User: The target is a DNA-binding protein from Gammaproteobacteria, possibly one domain of it: MKIKLSPLEREALLLGLLSEFFSDQVSTGELLRRLRKDMLNMSQEEFSSLVKISRRTLSDIETDKGSQSLSVLGRAFRPFGLKIGLLPRSQQLLKKILEKEFEATDGQGKVK

The starting nanobody is: EVQLVESGGGVVQPGRSLRLSCAASGFPIEDYYMHWVRQAPGKGLEWIGWIFSPSLTDYNPSLKSLVTISRDDSTNTLYLQMNSLRAEDTAIYYCARTGFFTTYTDNGYWGKGTLVTVSS

Co-folded model of the target and the binder:
Amino acid sequence: MKIKLSPLEREALLLGLLSEFFSDQVSTGELLRRLRKDMLNMSQEEFSSLVKISRRTLSDIETDKGSQSLSVLGRAFRPFGLKIGLLPRSQQLLKKILEKEFEATDGQGKVK
Amino acid sequence: EVQLVESGGGVVQPGRSLRLSCAASGFPIEDYYMHWVRQAPGKGLEWIGWIFSPSLTDYNPSLKSLVTISRDDSTNTLYLQMNSLRAEDTAIYYCARTGFFTTYTDNGYWGKGTLVTVSS
């Protein structure tokens, strides 16, 4: 069985993990490992095949080792609806940016 | 610009099979969750399934044995194979793109649909 979570459960899991990530409680590698295991229930071998990177490369990413291109990292996070980008180092600035963005989109879904 | 165009609909006899196509442009379909959704006359939307890769798919449990979603990345085309068609399969069939494996109603791009009528 490849996916056991309902759509709402998957969203709640993602939000929880991203909250930990934005609070510096988990690394980029641990975030990816948790997403692979908890959302997709895939081995490294299965997941590396899915995102078209080597298992060795995936292992390096998940353990925060090596030097990976933005393209490789982007492929690894794409199944989770995430893209690679810049975040403020300041948590205060990050919070201000998110509050501004929520004001612009509050009460509306994004449709394109 | 992102566009999705469904085709292959029409009138078909009960018990037959039909393959619908969704031609995508403006993005590579292999990078997104691609869905099929249908709407029977007078009814709400019914999610059929999605594909992100041949090894990562999901289907509406009530339709799983009757449908198969596939894609051809070289032609950027999504397919819906439907078998053993019945009158209740009469509907407008839509393809949709999302960036995440939530339901089809969340932040998706939609085609205009193709009508399938199952009639003796």

Where do they meet?

Reply: At a largely helical site, where target L14, M39, L40, L50, P79 and F80 offer nonpolar surface alongside R10 and R78. In the binder's CDR1, D31 forms a salt bridge with R78 and Y33 hydrogen-bonds to the P79 backbone. In CDR2, W50, F52 and L56 cover target I3, L40, L50, R78 and P79. In CDR3, F100, F101 and T103 cover target P7, R10, L14, M39 and F80.

Numbering is sequential along each chain, not by an antibody scheme. All structures and binding effects here are computed, and none has been tested experimentally.

User: After S53N and F100R, does the binder bind more or less avidly?

Reply: Less avidly, by prediction. Binder S53 only grazes target L50, whereas F100 rests against target L14 and F80. Arginine probably suits that greasy patch poorly, but the variant cannot be placed reliably. The start remains the working design.

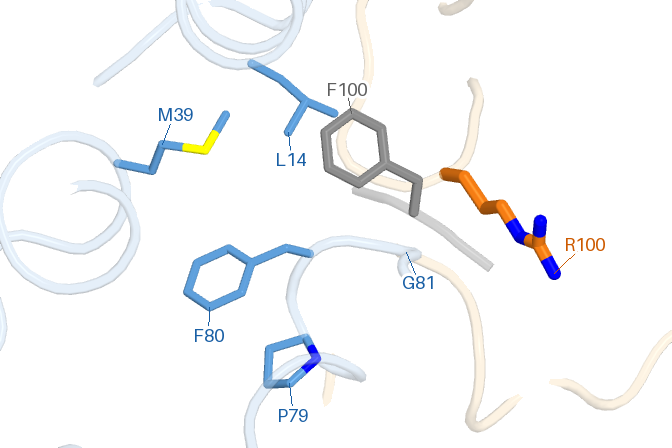
F100R is shown with the old side chain gray, the new one orange, and target residues including L14 and F80 blue. These views use one predicted model apiece and draw its polar contacts as dashes; the description keeps to bonds found in a majority of the models.

User: Say whether S55E with L56V hurts or helps binding.

Reply: It is predicted to hurt. Binder S55 brushes target M42 and L50, while binder L56 sits against I3, L40 and L50. The new pose is uncertain, but added charge or valine's shorter reach could weaken this nonpolar contact.

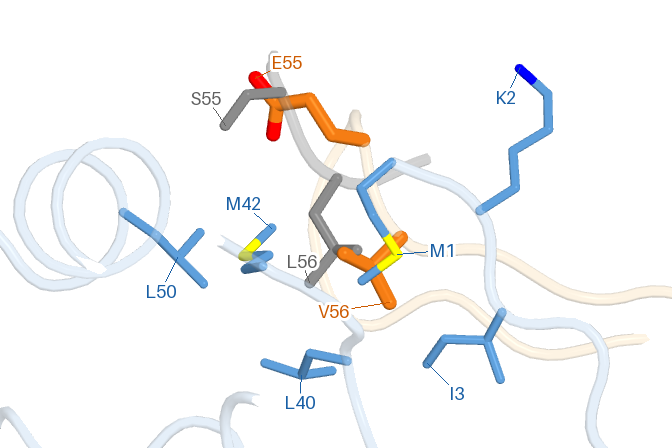
S55E and L56V appear with target I3, L40, M42 and L50.

User: Does the S55I, G99N variant retain, exceed or fall short of the working design's binding?

Reply: It exceeds it in the model and becomes the working design. Binder I55 settles against target M42, which serine only skimmed, plausibly extending the hydrophobic contact. N99 in CDR3 stays peripheral. Binder L56 also gains target M42, and binder F100 gains G81.

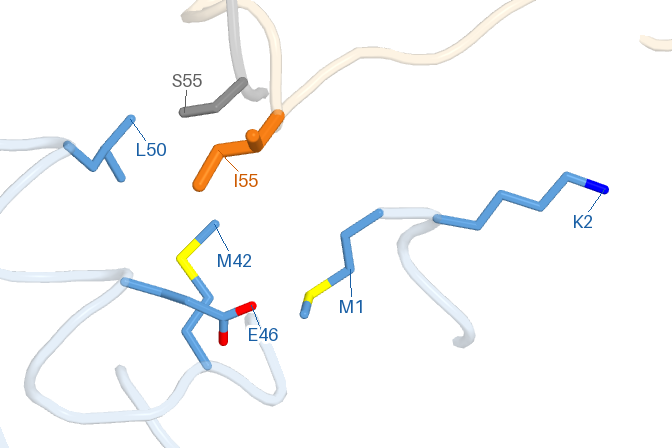
S55I is shown with target M42, E46 and L50.

User: Rate F52D with D58E: helps, hurts or neutral?

Reply: Hurts badly, by prediction. Binder F52 lies against target L50 and P79, and binder D58 pairs with R10. No dependable pose emerges. Glutamate keeps the charge at 58, so trading the ring for a carboxylate seems the likelier cause.

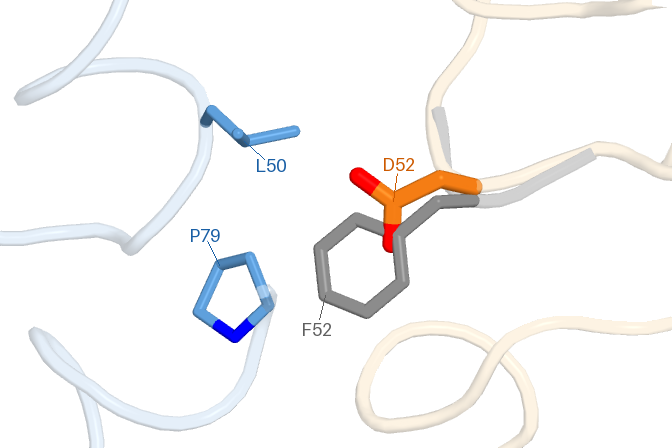
F52D is overlaid on the earlier pose, with target L50 and P79.

User: Is the D31E, N99Y variant a stronger binder?

Reply: Yes, it is predicted to be stronger, and both swaps carry forward. The contacts don't explain why. Binder E31 still meets target R78 but loses the salt bridge, and Y99 only skims target R78, F80 and G81. Binder E30 also loses a salt bridge to target K52, and binder F100 its packing with G81.

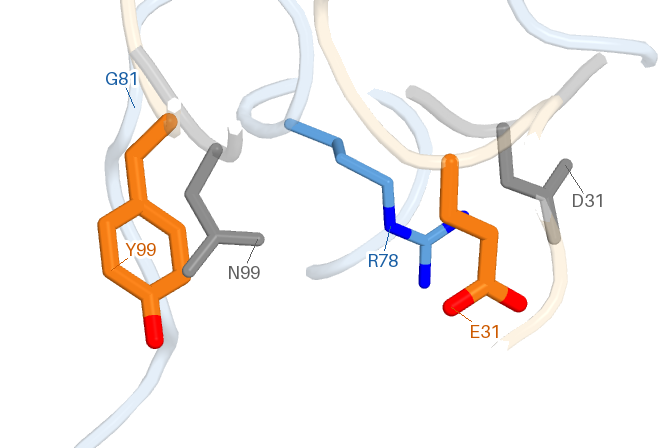
D31E and N99Y appear with target R78 and G81.

User: After W50M and Y99F, is binding more or less avid?

Reply: Less avid, the model suggests. Binder W50 leans on target I3, while methionine finds no lasting partner. Binder F99 stays marginal, like tyrosine. Losing the broad indole may be the cost, though the swaps aren't separated.

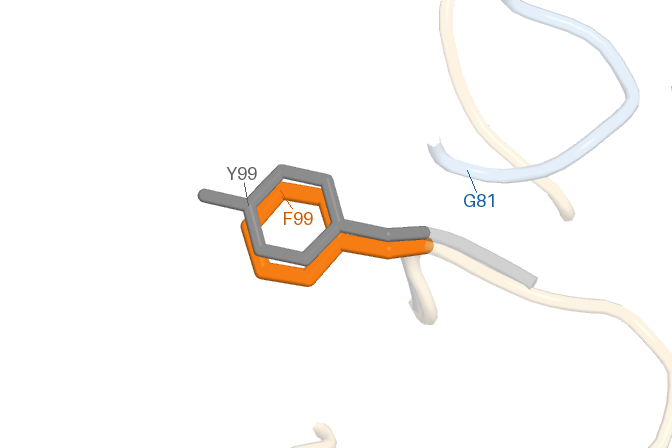
Y99F is shown with target G81.

User: Does Y99D with D106Y hurt or help?

Reply: It is expected to hurt. Binder position 99 still only brushes target R78 and G81, and CDR3 position 106 makes no steady contact either way, so the contacts leave this unexplained.

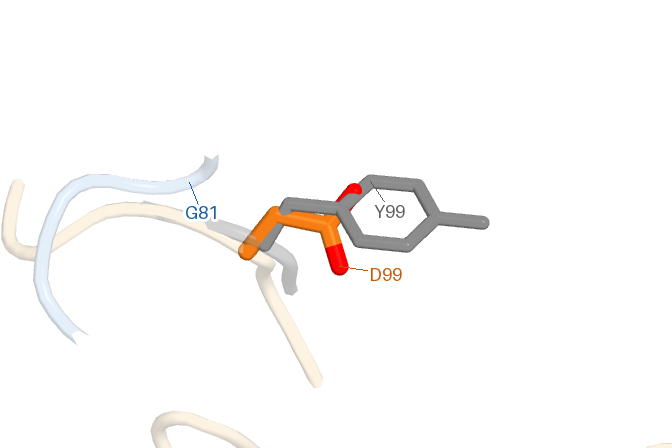
Y99D is shown with target G81.

User: Does F100H with F101H retain, exceed or fall short of the working design's binding?

Reply: It falls far short in the prediction. Binder H100 keeps target L14 and F80, adds G81 and hydrogen-bonds to the F80 backbone, but loses M39. Binder H101 hydrogen-bonds to target R10 but gives up M39 and L40. Although binder T102 now reaches R10, the gains apparently cannot replace the hydrophobic packing.

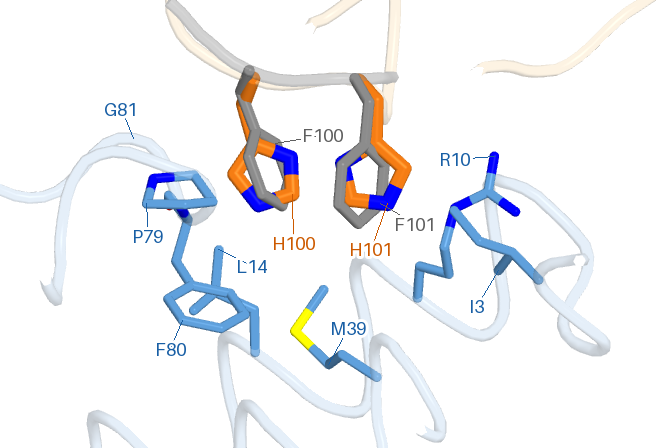
F100H and F101H appear with target R10, L14, M39 and F80.

User: How do you rate S53F with T103D?

Reply: Predicted binding suffers greatly. Binder S53 barely reaches target L50, and binder T103 has no steady contact in the working design. A ring at 53 might crowd the interface, but without a trustworthy pose that is conjecture.

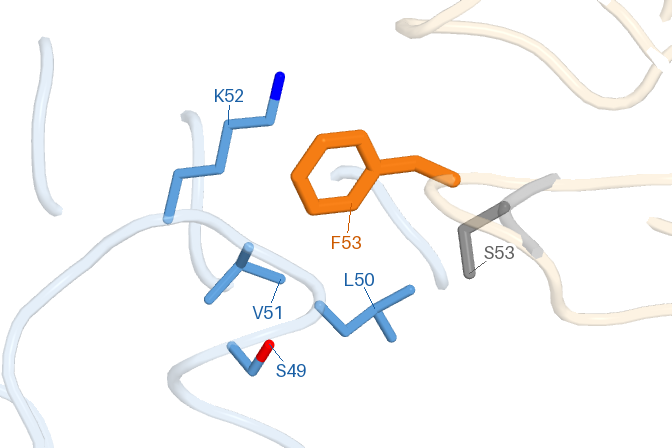
S53F is overlaid on the earlier pose, with target S49, L50, V51 and K52.

User: Is the F52E, I55N variant stronger?

Reply: No, it is modeled as far weaker. Binder F52 contacts target L50, R78 and P79, and binder I55 also rests on L50 in the working design. The variant's placement is unresolved, but as with F52D, polar groups probably suit this surface poorly.

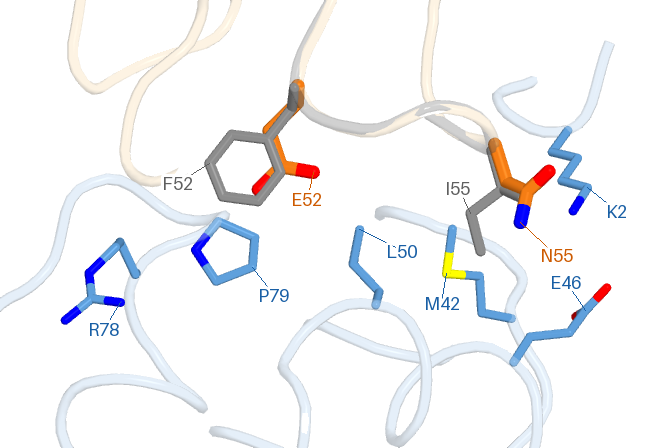
F52E and I55N are overlaid on the earlier pose, with target M42, L50, R78 and P79.

User: After E31D and S53D, does it bind more or less avidly?

Reply: Less avidly, by prediction. Binder D31 regains its salt bridge to target R78, and binder T102 meets R10. Binder D53 presses on target L50, while I55 loses that contact. A charge against leucine may outweigh the restored bridge.

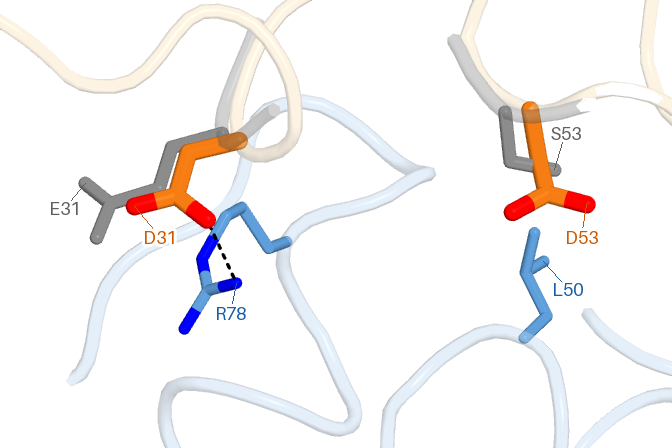
E31D and S53D appear with target L50 and R78.

User: Say whether Y33A with T105P hurts or helps.

Reply: It hurts severely in the model. Alanine loses both binder Y33's packing against target P79 and its hydrogen bond to that backbone, which is the likely cause. Binder position 105 has no stable contact before or after, although proline could distort CDR3.

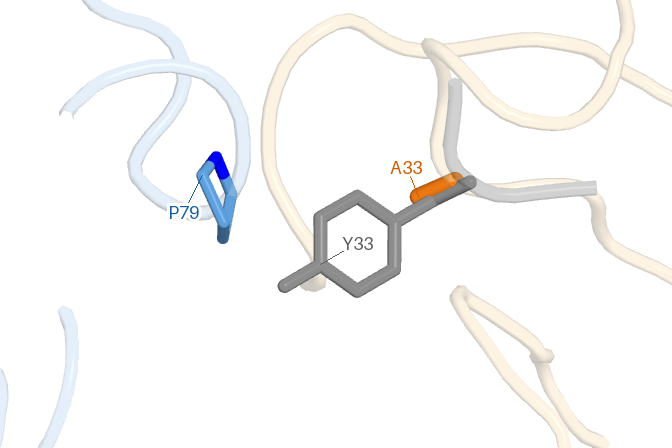
Y33A is shown with target P79.

User: Does F100A with T102Y match, exceed or fall short of the working design?

Reply: Its computed binding falls short. Binder A100 merely grazes target F80 and G81, where phenylalanine covered L14, M39 and F80. Binder Y102, like threonine, hardly reaches target P7 and E11. The pose shifts and binder F101 loses its backbone hydrogen bond to R10, suggesting that F100 helps seat the loop.

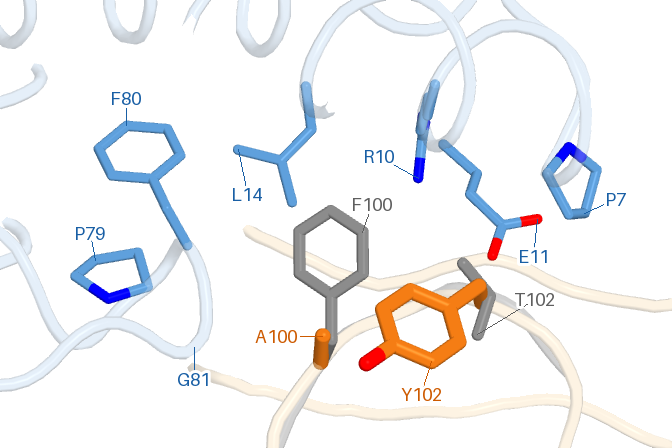
F100A and T102Y appear with target P7, E11, L14 and F80.

User: Rate I55G with F100W: helps, hurts or neutral?

Reply: Hurts, according to the prediction. Binder G55 gives up packing on target L50, and binder W100 keeps L14 and F80 but loses M39. Binder F52 also loses L50, while binder F101 loses L40 and its hydrogen bond to R10. Glycine may loosen CDR2, and tryptophan may be too bulky.

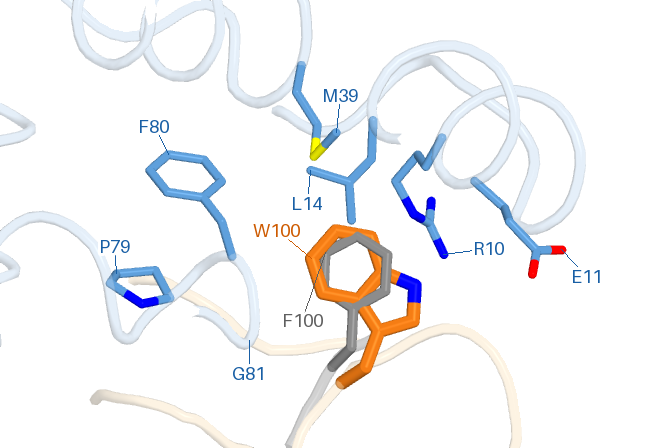
F100W is shown with target R10, L14, M39 and F80.

User: Is the D58E, F101M variant a stronger binder?

Reply: Yes, stronger by prediction, and it becomes the working design. Binder E58 preserves the salt bridge to target R10. Binder M101 keeps R10 and M39 and adds I3, though the L40 contact and backbone hydrogen bond go. Flexible, nonpolar methionine may fit better, but either swap could be responsible.

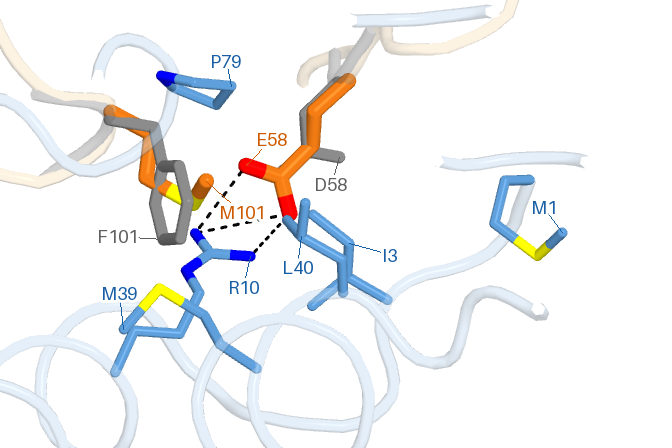
D58E and F101M appear with target I3, R10, M39 and L40.

User: After L56N and Y109W, is binding more or less avid?

Reply: Much less avid, the model suggests. Binder N56 keeps target L50 but loses L40 and M42, and binder I55 loses L50. CDR3 position 109 has no lasting contact either way. Binder M101 picks up L40, apparently too little to replace leucine's nonpolar coverage.

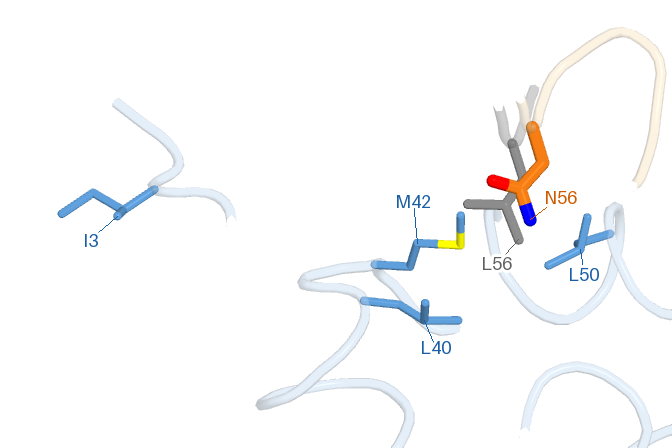
L56N is shown with target I3, L40, M42 and L50.

User: Which design ranks best overall?

Reply: The one carrying D31E, S55I, D58E, G99Y and F101M. It is predicted to bind far better than the start, with a confidently modeled interface: EVQLVESGGGVVQPGRSLRLSCAASGFPIEEYYMHWVRQAPGKGLEWIGWIFSPILTEYNPSLKSLVTISRDDSTNTLYLQMNSLRAEDTAIYYCARTYFMTTYTDNGYWGKGTLVTVSS

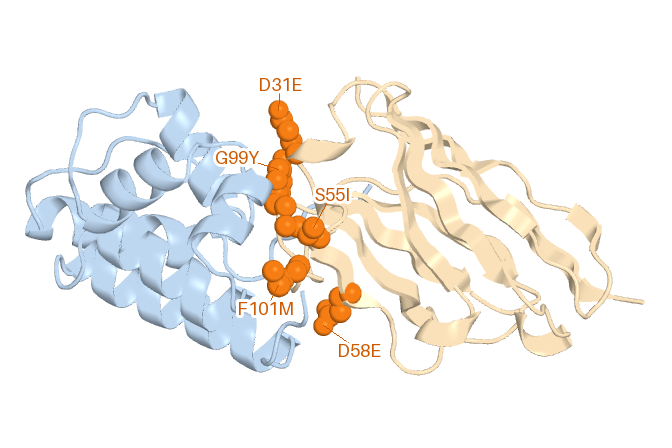
The whole complex shows the target pale blue, the binder pale orange, and side chains that differ from the start as orange spheres.

User: What does this target want from a binder?

Reply: The predictions favor hydrophobic coverage with a few polar anchors. In CDR2, that means W50 against target I3, F52 against L50, R78 and P79, and aliphatic I55 and L56 over the target's L40, M42 and L50 patch. In CDR3, they favor F100 against target L14, M39 and F80, and a nonpolar residue such as methionine at 101. The anchors are binder Y33, hydrogen-bonded to target P79, and an acid at 58 paired with target R10. Binder E31 and Y99 belong to the best design, though their benefit is unexplained.

Variants fare worse when they put polar or charged groups on the nonpolar patches, shrink binder Y33 or W50, or replace binder S53 or F100. Because the swaps come in pairs, each single-position preference remains an inference.